# Nanobody substitutions against bacterial uS8

The target is uS8, a protein of the bacterial small ribosomal subunit that binds 16S ribosomal RNA. The binder is a nanobody, a single antibody domain that recognizes its target mainly through three loops, CDR1, CDR2 and CDR3. Residues are numbered sequentially along each chain as shown.

Target, uS8: MVMVDPISDMLIRIKNAQAVRHEQVSMPFSKMKWAVASILKDTGYVSDIERKKKPAKPGRLVSAGADSEKKSEHEHLILTLKYQQGLGAVSGMKMVSKPSRRMYLKTNEIHPVRSGHGIAILSTSKGVMSSREAKKQGLGGEIICEVW

Starting nanobody: QVQLVESGGGLVQAGGSLRLSCAASGNNISILLGGWYRQTPGSQRELVATINLADPNYAGNTNYVDSVKGRFTISGDNAKNTVYLQMSSLKPEDTAVYYCNLFIYEPDTNTIETYWGQGTQVTVSS

Structure prediction before any mutation:
């Protein structure tokens, strides 16, 4: 069975786009995806992120009774990809926690990812942030993933 | 941990065919994304083909570099933890070391990691 959660789907889309050397990748928006993408930008794995609404296609009409869904269906997260030495800047990730198996780290339990060549992304009481930022603020949190 | 075993390379005449295989070792794993890359000495590693195996409704979601379209076919079999590259109408410029790259989900540790094979030589003679 193949796992298909929103963050895994996001990372797969990034890897697919990197594999074909696309400049950008687009996906349905969510606040969690935005938070993760913001960290990827801030840490240098992608060069830019955008949130855009796209108009409905003329030949594809959604009924008037689906106004909120129509609006939700048109919001997209767009990441501008970054390449190093001919390869995509994101080489891998590790999903450390899932709803059925939580991994909470205290500040002093935060360790370097891939000997300092990667990052961990944490969900803390002050929001989603990198492990370095969490340690700087003295925060523990649930580890969401590692990226390198 | 997971190791990739590449096979199917070798020497072939121009116009010939080869089938590369990339088998992932390990129990209880799923391949989410498979890809083949190639490299000649002094050059950067070049994408050849990718396949998305993560979406069960996603039959044949593949991508190819323009130079191999219509000649190469990537496929995957999650039951065998294997990704293939069928190469047809081979040209001397296809000569390279071919590397597979697999994006693998391991449910026991809830990890998704990318793995590279050690490479297999393909040589196409004139």
């Amino acid at each position: 069975m193949v796992m298909v959660d929103p963050i895994s789907d996001m990372l797969i889309r990034i890897k697919n786009a990197q594999a074909v050397r696309h400049e950008q990748v687009s996906m349905p928006f969510s606040k969690m995806k935005w938070a993760v993408a913001s960290i990827l930008k801030d840490t240098g794995y992608v060069s830019d992120i955008e949130r855009k609404k796209k108009p409905a296609k003329p030949g594809r009409l959604v009924s008037a009774g689906a106004d909120s869904e129509k609006k939700s269906e048109h919001e997209h997260l767009i990441l501008t990809l970054k390449y190093q030495q001919g390869l995509g800047a994101v080489s891998g990730m590790k999903m450390v926690s899932k709803p059925s198996r939580r991994m909470y780290l205290k500040t002093n339990e935060i360790h370097p990812v891939r000997s300092g060549h990667g990052i961990a992304i944490l969900s803390t009481s002050k929001g989603v942030m990198s492990s370095r930022e969490a340690k700087k603020q003295g925060l523990g949190g649930e580890i969401i993933c590692e990226v390198w | 941990q997971v190791q990739l075993v590449e096979s199917g390379g070798g020497l072939v005449q121009a116009g010939g065919s080869l089938r590369l295989s990339c088998a992932a070792s390990g129990n209880n794993i799923s391949i989410l994304l498979g890809g083949w890359y190639r490299q000649t000495p002094g050059s950067q590693r070049e994408l050849v083909a990718t396949i998305n195996l993560a979406d069960p409704n996603y039959a044949g979601n593949t991508n190819y570099v323009d130079s191999v379209k219509g000649r190469f076919t990537i496929s995957g079999d999650n039951a065998k933890n294997t990704v293939y590259l069928q190469m047809s109408s081979l040209k001397p410029e296809d000569t390279a070391v071919y590397y597979c790259n697999l994006f693998i989900y391991e449910p026991d540790t809830n990890t998704i990691e990318t793995y590279w094979g050690q490479g297999t030589q393909v040589t196409v003679s004139s």

The site on uS8 combines a helix face (I12, K15, N16, A19, V20) with strand residues S91 to M95 and W148. Loop residues M1, Q85, G86, L87, K98 and R114 complete it. It is therefore part greasy, part polar, with several positive charges.

Structures and outcomes alike are computed; none of the gains, losses or ties below has been measured. "The reference" means the best design so far, at first the starting nanobody. Its placement on uS8 is not predicted dependably, so its contacts cannot be read.

## 1. T to W at position 111

This mutant changes one CDR3 residue, replacing a small polar threonine with the largest aromatic side chain. What T111 touches in the reference is unclear.

For the T to W variant at position 111, we'd expect binding to be weaker than the reference's, which stays as it is. The mutant's placement is also uncertain, so W111 has no contacts to report. The likely reason is bulk: tryptophan needs much more room than threonine.

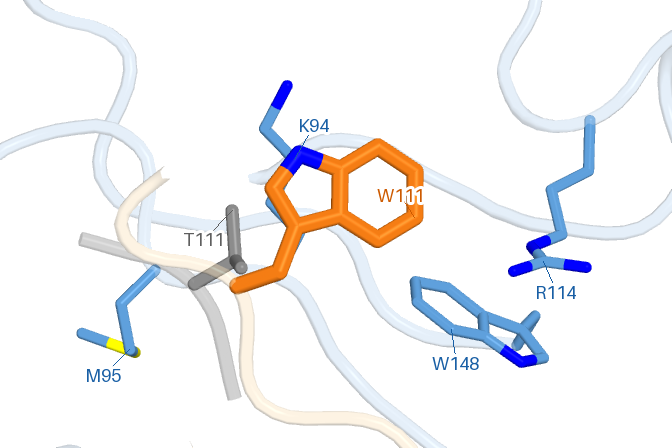
Close-up of T to W at position 111, with the old side chain in gray, the new one in orange and the target's K94, M95, R114 and W148 in blue. Here and below, any dashes link polar atoms that lie close in one sampled model; the discussion ignores those that don't recur across predictions.

## 2. L to D at position 33 and T to W at position 109

Two substitutions come together here. L33 is a greasy CDR1 residue that becomes acidic; T109, in CDR3, becomes a large aromatic. Neither old residue has a readable contact.

Looking at L to D at position 33 with T to W at position 109, the predicted call is that the pair reduces binding. The reference is kept. No new contacts can be read. A charge replacing a greasy side chain may be the cost, though this mutant alone cannot separate the two changes.

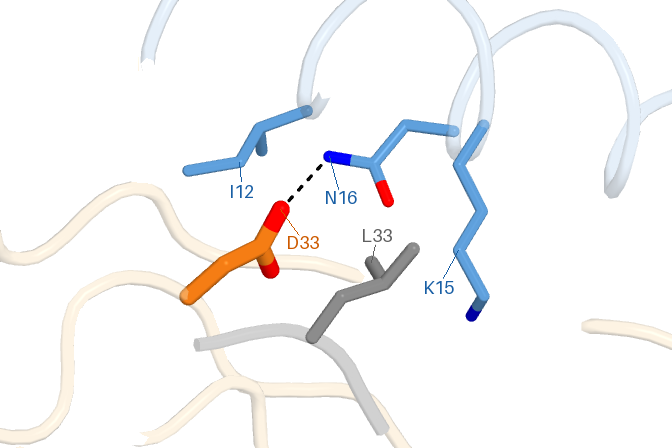
Close-up of L to D at position 33, with the target's I12, K15 and N16.

## 3. L to R at position 33 and A to M at position 54

CDR1 residue 33 now goes from leucine to a long, positively charged arginine, while A54 in CDR2 gains the longer, greasy side chain of methionine. The reference still gives no reliable contacts for either position.

After L to R at position 33 and A to M at position 54, the binder is predicted to show a loss in affinity relative to the reference, which is not replaced. The new contacts are equally unclear. Arginine's charge may sit poorly near the site's own lysines, but the methionine could share the blame.

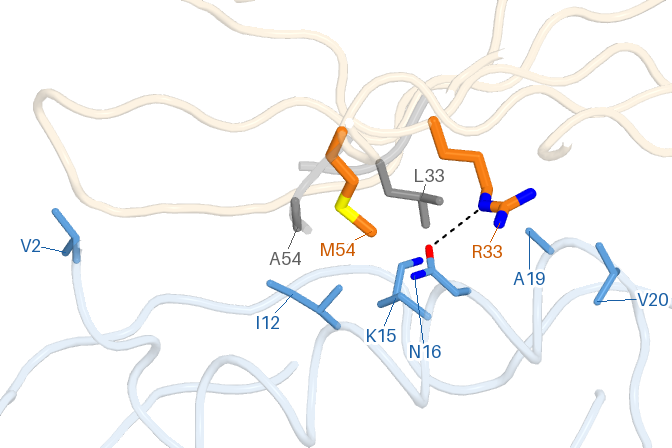
Close-up of L to R at position 33 and A to M at position 54, with the target's V2, I12, K15, N16, A19 and V20.

## 4. E to W at position 113

This mutant removes an acidic residue near the end of CDR3 and puts a bulky aromatic in its place. E113's partners in the reference are not resolved.

It seems that E to W at position 113, when placed in the reference, is unfavorable to predicted binding, and the glutamate stays. W113 shows no dependable contact. The site carries positive charges, including K94 and R114, so losing a negative one is a plausible cause.

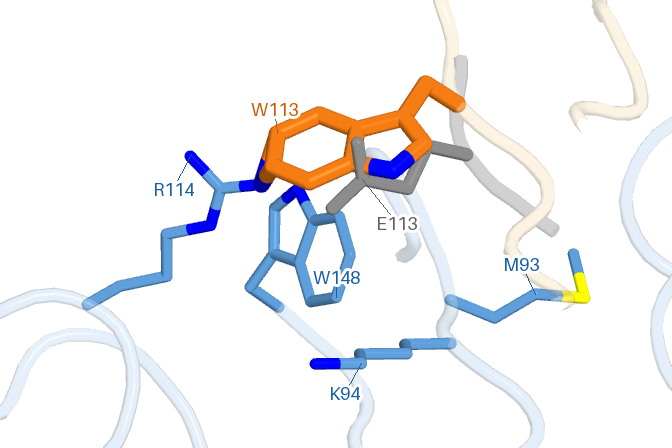
Close-up of E to W at position 113, with the target's M93, K94, R114 and W148.

## 5. L to Y at position 33 and T to N at position 114

Here L33 in CDR1 becomes a larger aromatic with a hydroxyl, and T114, late in CDR3, becomes asparagine. The contacts of both old residues remain unknown.

In this double variant, recognition of the target is predicted to be poorer than in the reference, which carries on unchanged. Neither Y33 nor N114 has a contact that can be trusted. Tyrosine is bigger and more polar than leucine, which may not suit the spot, but the asparagine may matter too.

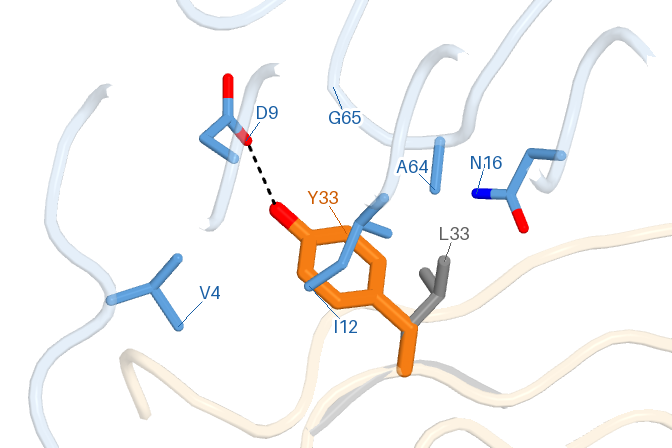
Close-up of L to Y at position 33, the old binder laid onto the new pose, with the target's V4, D9, I12, N16, A64 and G65.

## 6. Y to H at position 105 and T to V at position 114

Both substitutions are in CDR3. Y105 shrinks to histidine, and T114 becomes valine, which has a similar shape but no hydroxyl. Again, the reference offers no firm view of what either residue touches.

For the variant with H105 and V114, we'd expect binding to be weaker than the reference's, so neither change is carried forward. The new contacts are not resolved. Valine cannot make threonine's side-chain hydrogen bonds, a possible cause, but the histidine is not ruled out.

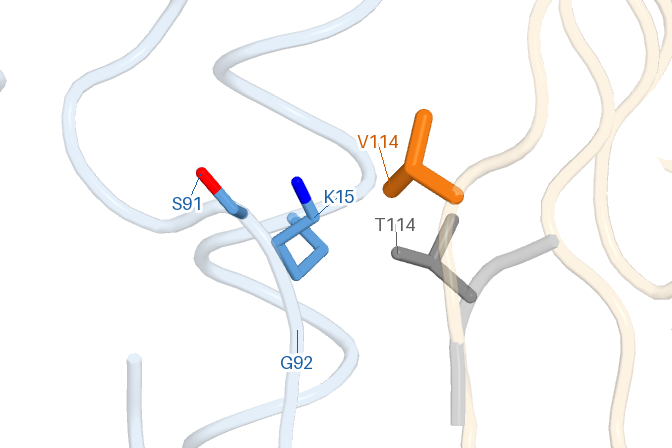
Close-up of T to V at position 114, with the target's K15, S91 and G92.

## 7. E to F at position 113

Position 113 is changed again, this time to phenylalanine, an aromatic smaller than tryptophan and without any polar group. The old glutamate's contacts are still hidden.

Looking at E to F at position 113, the predicted call is that it reduces binding, and E113 remains in the reference. F113 has no readable contacts. Two aromatics of different size now fare worse here, which points to the missing negative charge rather than to size alone.

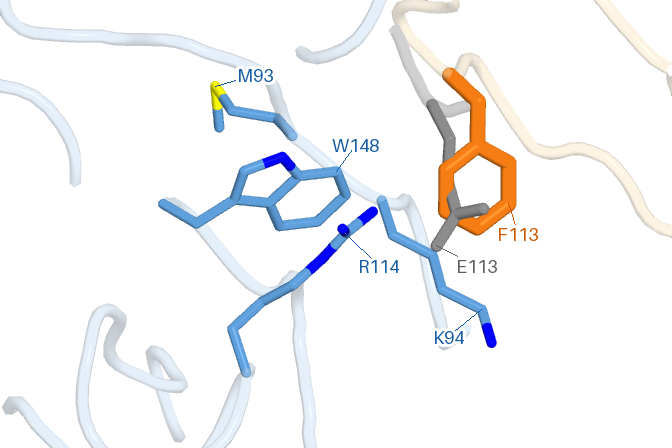
Close-up of E to F at position 113, with the target's M93, K94, R114 and W148.

## 8. L to F at position 32 and T to S at position 114

L32 in CDR1 becomes a greasy aromatic, and T114 in CDR3 becomes serine, which keeps the hydroxyl but drops a methyl group. There is no dependable contact for either old residue.

After L to F at position 32 and T to S at position 114, the binder is predicted to show a loss in affinity relative to the reference, which stands. New contacts cannot be read, and nothing here tells which of the two mild changes does the harm.

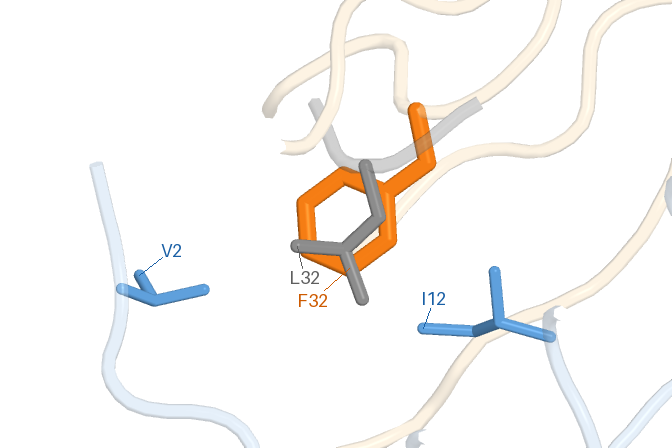
Close-up of L to F at position 32, with the target's V2 and I12.

## 9. T to W at position 109

This CDR3 substitution appeared earlier beside L to D at position 33; here it stands alone. T109's surroundings in the reference are uncertain.

It seems that T to W at position 109, when placed in the reference, is inconsequential for predicted binding. With nothing gained, the reference keeps its threonine. W109 has no resolved contact. Since the tryptophan is close to neutral alone, the earlier double mutant's loss probably comes mostly from the aspartate at position 33.

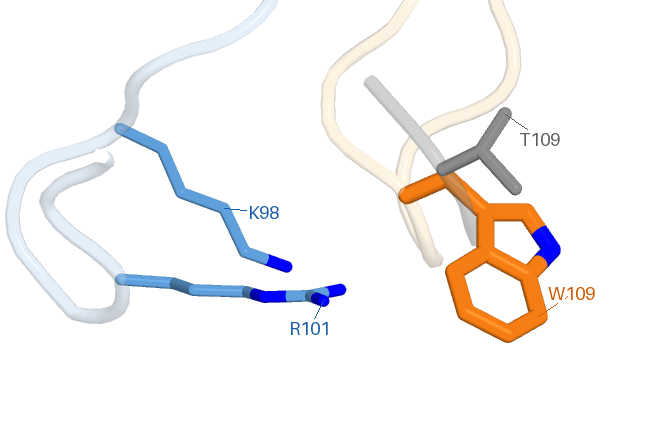
Close-up of T to W at position 109, with the target's K98 and R101.

## 10. L to H at position 33

The CDR1 leucine is replaced by histidine, a polar ring, with no other change. What L33 touches is still not clear.

In the L to H variant at position 33, recognition of the target is predicted to be poorer than in the reference, and L33 stays. H33's contacts are unresolved as well. The plain inference is that this spot prefers a greasy side chain to a polar one.

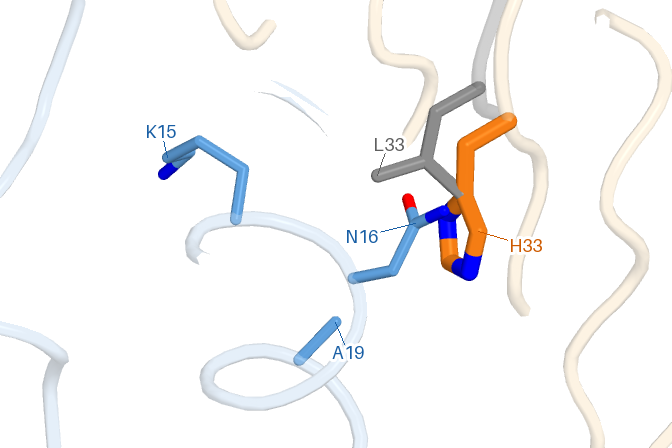
Close-up of L to H at position 33, with the target's K15, N16 and A19.

## 11. T to I at position 114

This mutant tests position 114 by itself, exchanging CDR3's threonine for a larger, wholly greasy isoleucine. The reference contacts are no clearer than before.

For the T to I variant at position 114, we'd expect binding to be weaker than the reference's, so the threonine is retained. No contact of I114 is reliable. Isoleucine has no hydroxyl to hydrogen-bond with, which may explain the loss.

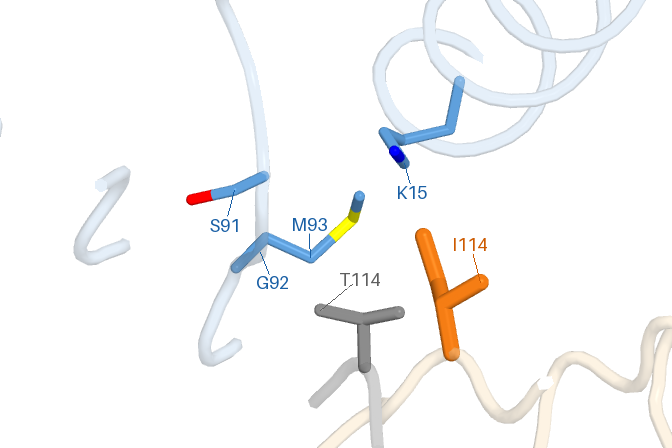
Close-up of T to I at position 114, with the target's K15, S91, G92 and M93.

## 12. T to G at position 109

Position 109 in CDR3 now loses its side chain altogether. The threonine has no known contact in the reference.

Looking at T to G at position 109, the predicted call is that it enhances binding, and the glycine is carried forward in a new reference. The binder's placement now becomes clear enough to read contacts, yet G109 itself has no steady one with uS8. Glycine gives a loop more freedom, which may help CDR3 settle, but the contacts do not demonstrate this.

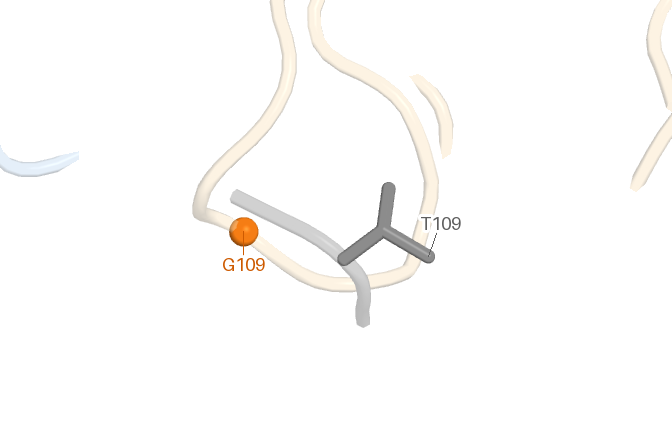
Close-up of T to G at position 109, the old binder laid onto the new pose, with no target residue near enough to be drawn.

## 13. F to M at position 103

F103 sits in CDR3, where its ring rests against the target's I12 and K15. Methionine is also greasy, but flexible and not aromatic.

After F to M at position 103, the binder is predicted to show a large loss in affinity relative to the reference, which keeps the phenylalanine. The placement becomes uncertain again, so M103's contacts are lost from view. The likely lesson is that a greasy side chain is not enough here without the aromatic ring.

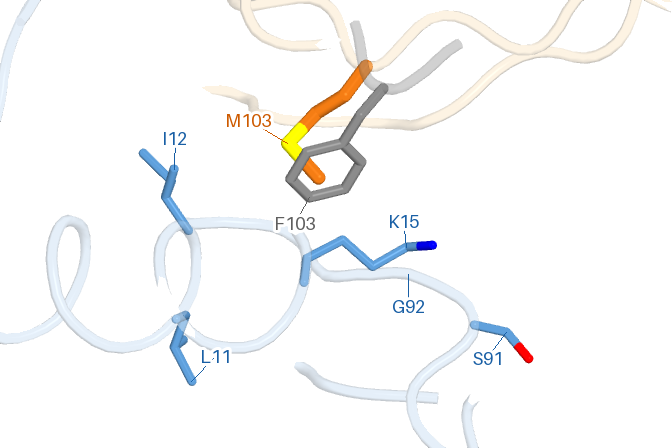
Close-up of F to M at position 103, with the target's L11, I12, K15, S91 and G92.

## 14. L to V at position 33

In the current reference, CDR1's L33 lies against the target's I12, K15 and N16. Valine keeps the greasy character but is smaller.

It seems that L to V at position 33, when placed in the reference, is unfavorable to predicted binding, and the leucine remains. V33 has no dependable contacts. Its shorter side chain probably covers less of the helix.

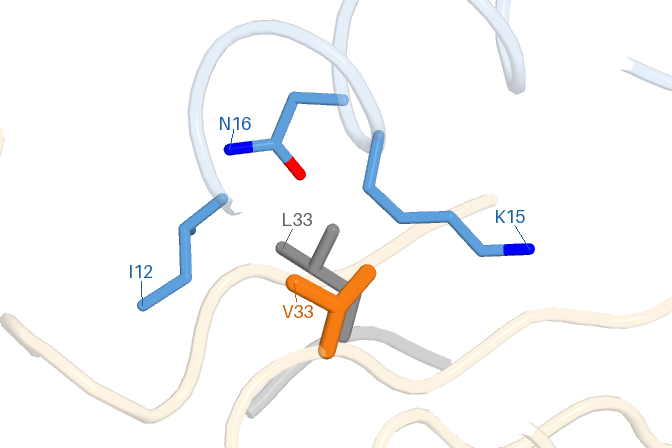
Close-up of L to V at position 33, with the target's I12, K15 and N16.

## 15. F to Y at position 103

The CDR3 phenylalanine that covers the target's I12 and K15 is changed again, now to tyrosine. The ring stays; a hydroxyl is added.

In the F to Y variant at position 103, recognition of the target is predicted to be far poorer than in the reference, so F103 is kept. Y103's contacts cannot be read. The added polar group is the only chemical difference, so it probably does not fit this spot.

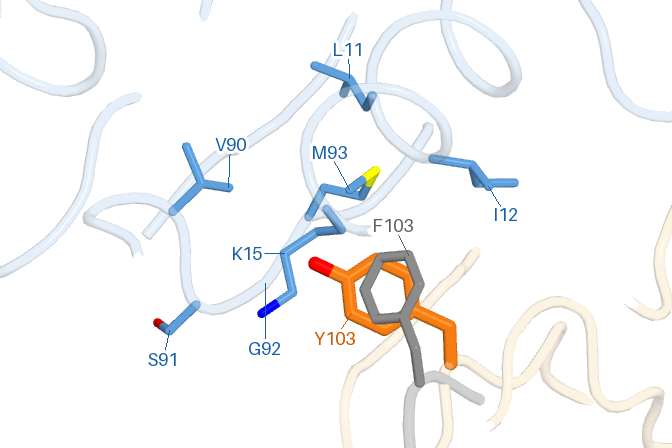
Close-up of F to Y at position 103, with the target's L11, I12, K15, V90, S91, G92 and M93.

## 16. I to F at position 112

I112, in CDR3, touches the target's I12, and its backbone hydrogen-bonds with the backbone of M93. Phenylalanine is larger and aromatic.

For the I to F variant at position 112, we'd expect binding to be stronger than the reference's, and F112 joins the new reference. It reaches the target's V4, S8 and L11 as well as I12, and the backbone bond to M93 is kept. The broader greasy contact is the likely reason.

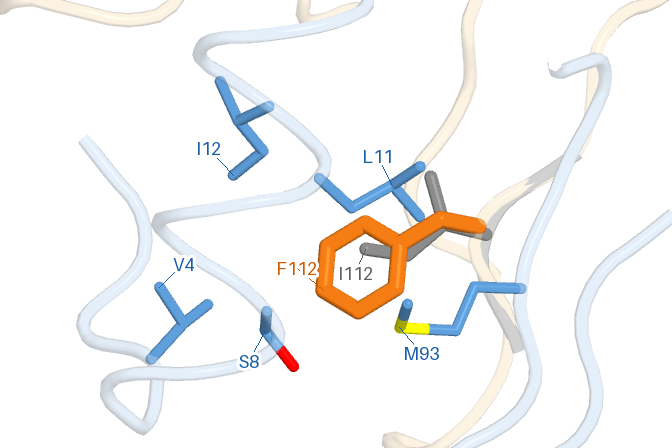
Close-up of I to F at position 112, with the target's V4, S8, L11, I12 and M93.

## 17. T to N at position 50

T50 is in CDR2, lying against the target's A19. Asparagine is somewhat larger and carries an amide in place of the hydroxyl.

Looking at T to N at position 50, the predicted call is that it enhances binding, and N50 is carried forward. Its contact moves from A19 to V20. In CDR3, N110 trades a hydrogen bond with the target's K98 for one to the backbone of M95. These are swaps more than additions, so the contacts do not clearly explain the gain.

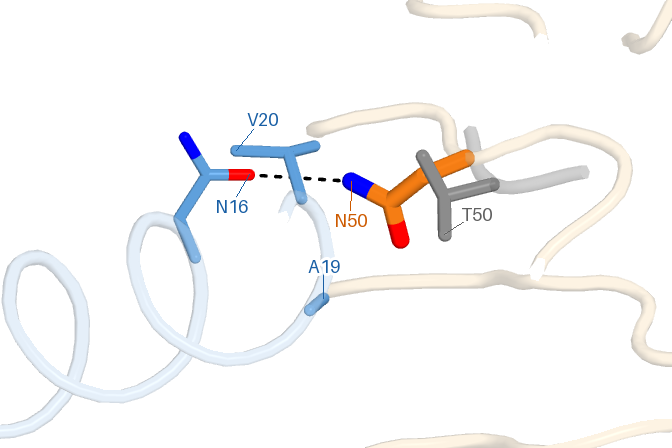
Close-up of T to N at position 50, with the target's N16, A19 and V20.

## 18. L to I at position 33 and N to F at position 52

In this reference, CDR1's L33 touches the target's K15 and N16, and CDR2's N52 touches N16. Isoleucine is the same size as leucine but differently branched; phenylalanine replaces a polar side chain with a greasy ring.

After L to I at position 33 and N to F at position 52, the binder is predicted to show a gain in affinity over the reference, and both changes are kept. I33 now meets A19, while F52 covers N16 and V20. N50 hydrogen-bonds to the backbone of A19, D55 bonds to N16, and Y37 reaches L87. Contacts from L32 to I12, and from N50 and N63 to V20, disappear. F52's added greasy surface probably helps, but the pair cannot be split.

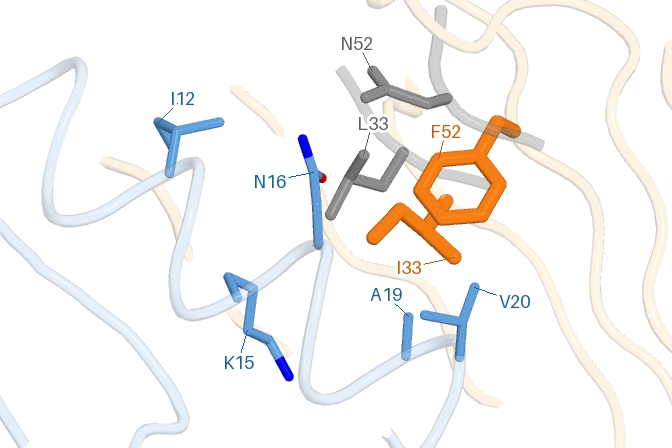
Close-up of L to I at position 33 and N to F at position 52, with the target's I12, K15, N16, A19 and V20.

## The best design

The last mutant is the overall best, predicted to be far better than the starting nanobody, with an interface that is now modelled confidently. It carries I33, N50, F52, G109 and F112.

Final design: QVQLVESGGGLVQAGGSLRLSCAASGNNISILIGGWYRQTPGSQRELVANIFLADPNYAGNTNYVDSVKGRFTISGDNAKNTVYLQMSSLKPEDTAVYYCNLFIYEPDGNTFETYWGQGTQVTVSS

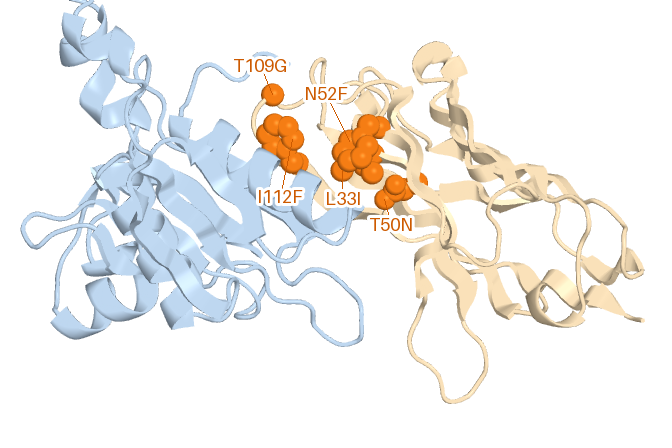
The whole final complex, with uS8 in pale blue, the nanobody in pale orange and the side chains that differ from the start as orange spheres.

## What uS8 wants from a binder

The predictions favor a greasy core against the helix, framed by polar contacts. At its center is F103, over I12, K15 and M93, where both methionine and tyrosine are predicted to cost a great deal: keep an aromatic ring without a polar group. F112 beside it favors a large greasy side chain.

Position 33 calls for a greasy residue of leucine's size. Valine and histidine each fall short alone; aspartate, arginine and tyrosine do so in pairs. Isoleucine is accepted alongside F52, whose own share of that gain is unknown. In CDR2, N50 is favored over threonine, and D55 adds a hydrogen bond to N16.

The end of CDR3 needs polar chemistry. E113 forms a salt bridge with R114 and also contacts W148, so avoid trading its charge for an aromatic. T114 hydrogen-bonds with K15 and S91; isoleucine is worse there alone, while asparagine, valine and serine were seen only in losing pairs. T111 lies against W148, and tryptophan is too much there. Position 109 touches nothing steadily: glycine is favored, and tryptophan is merely neutral.

Changes at positions 32, 54 and 105 appeared only in pairs, so their own effects remain open.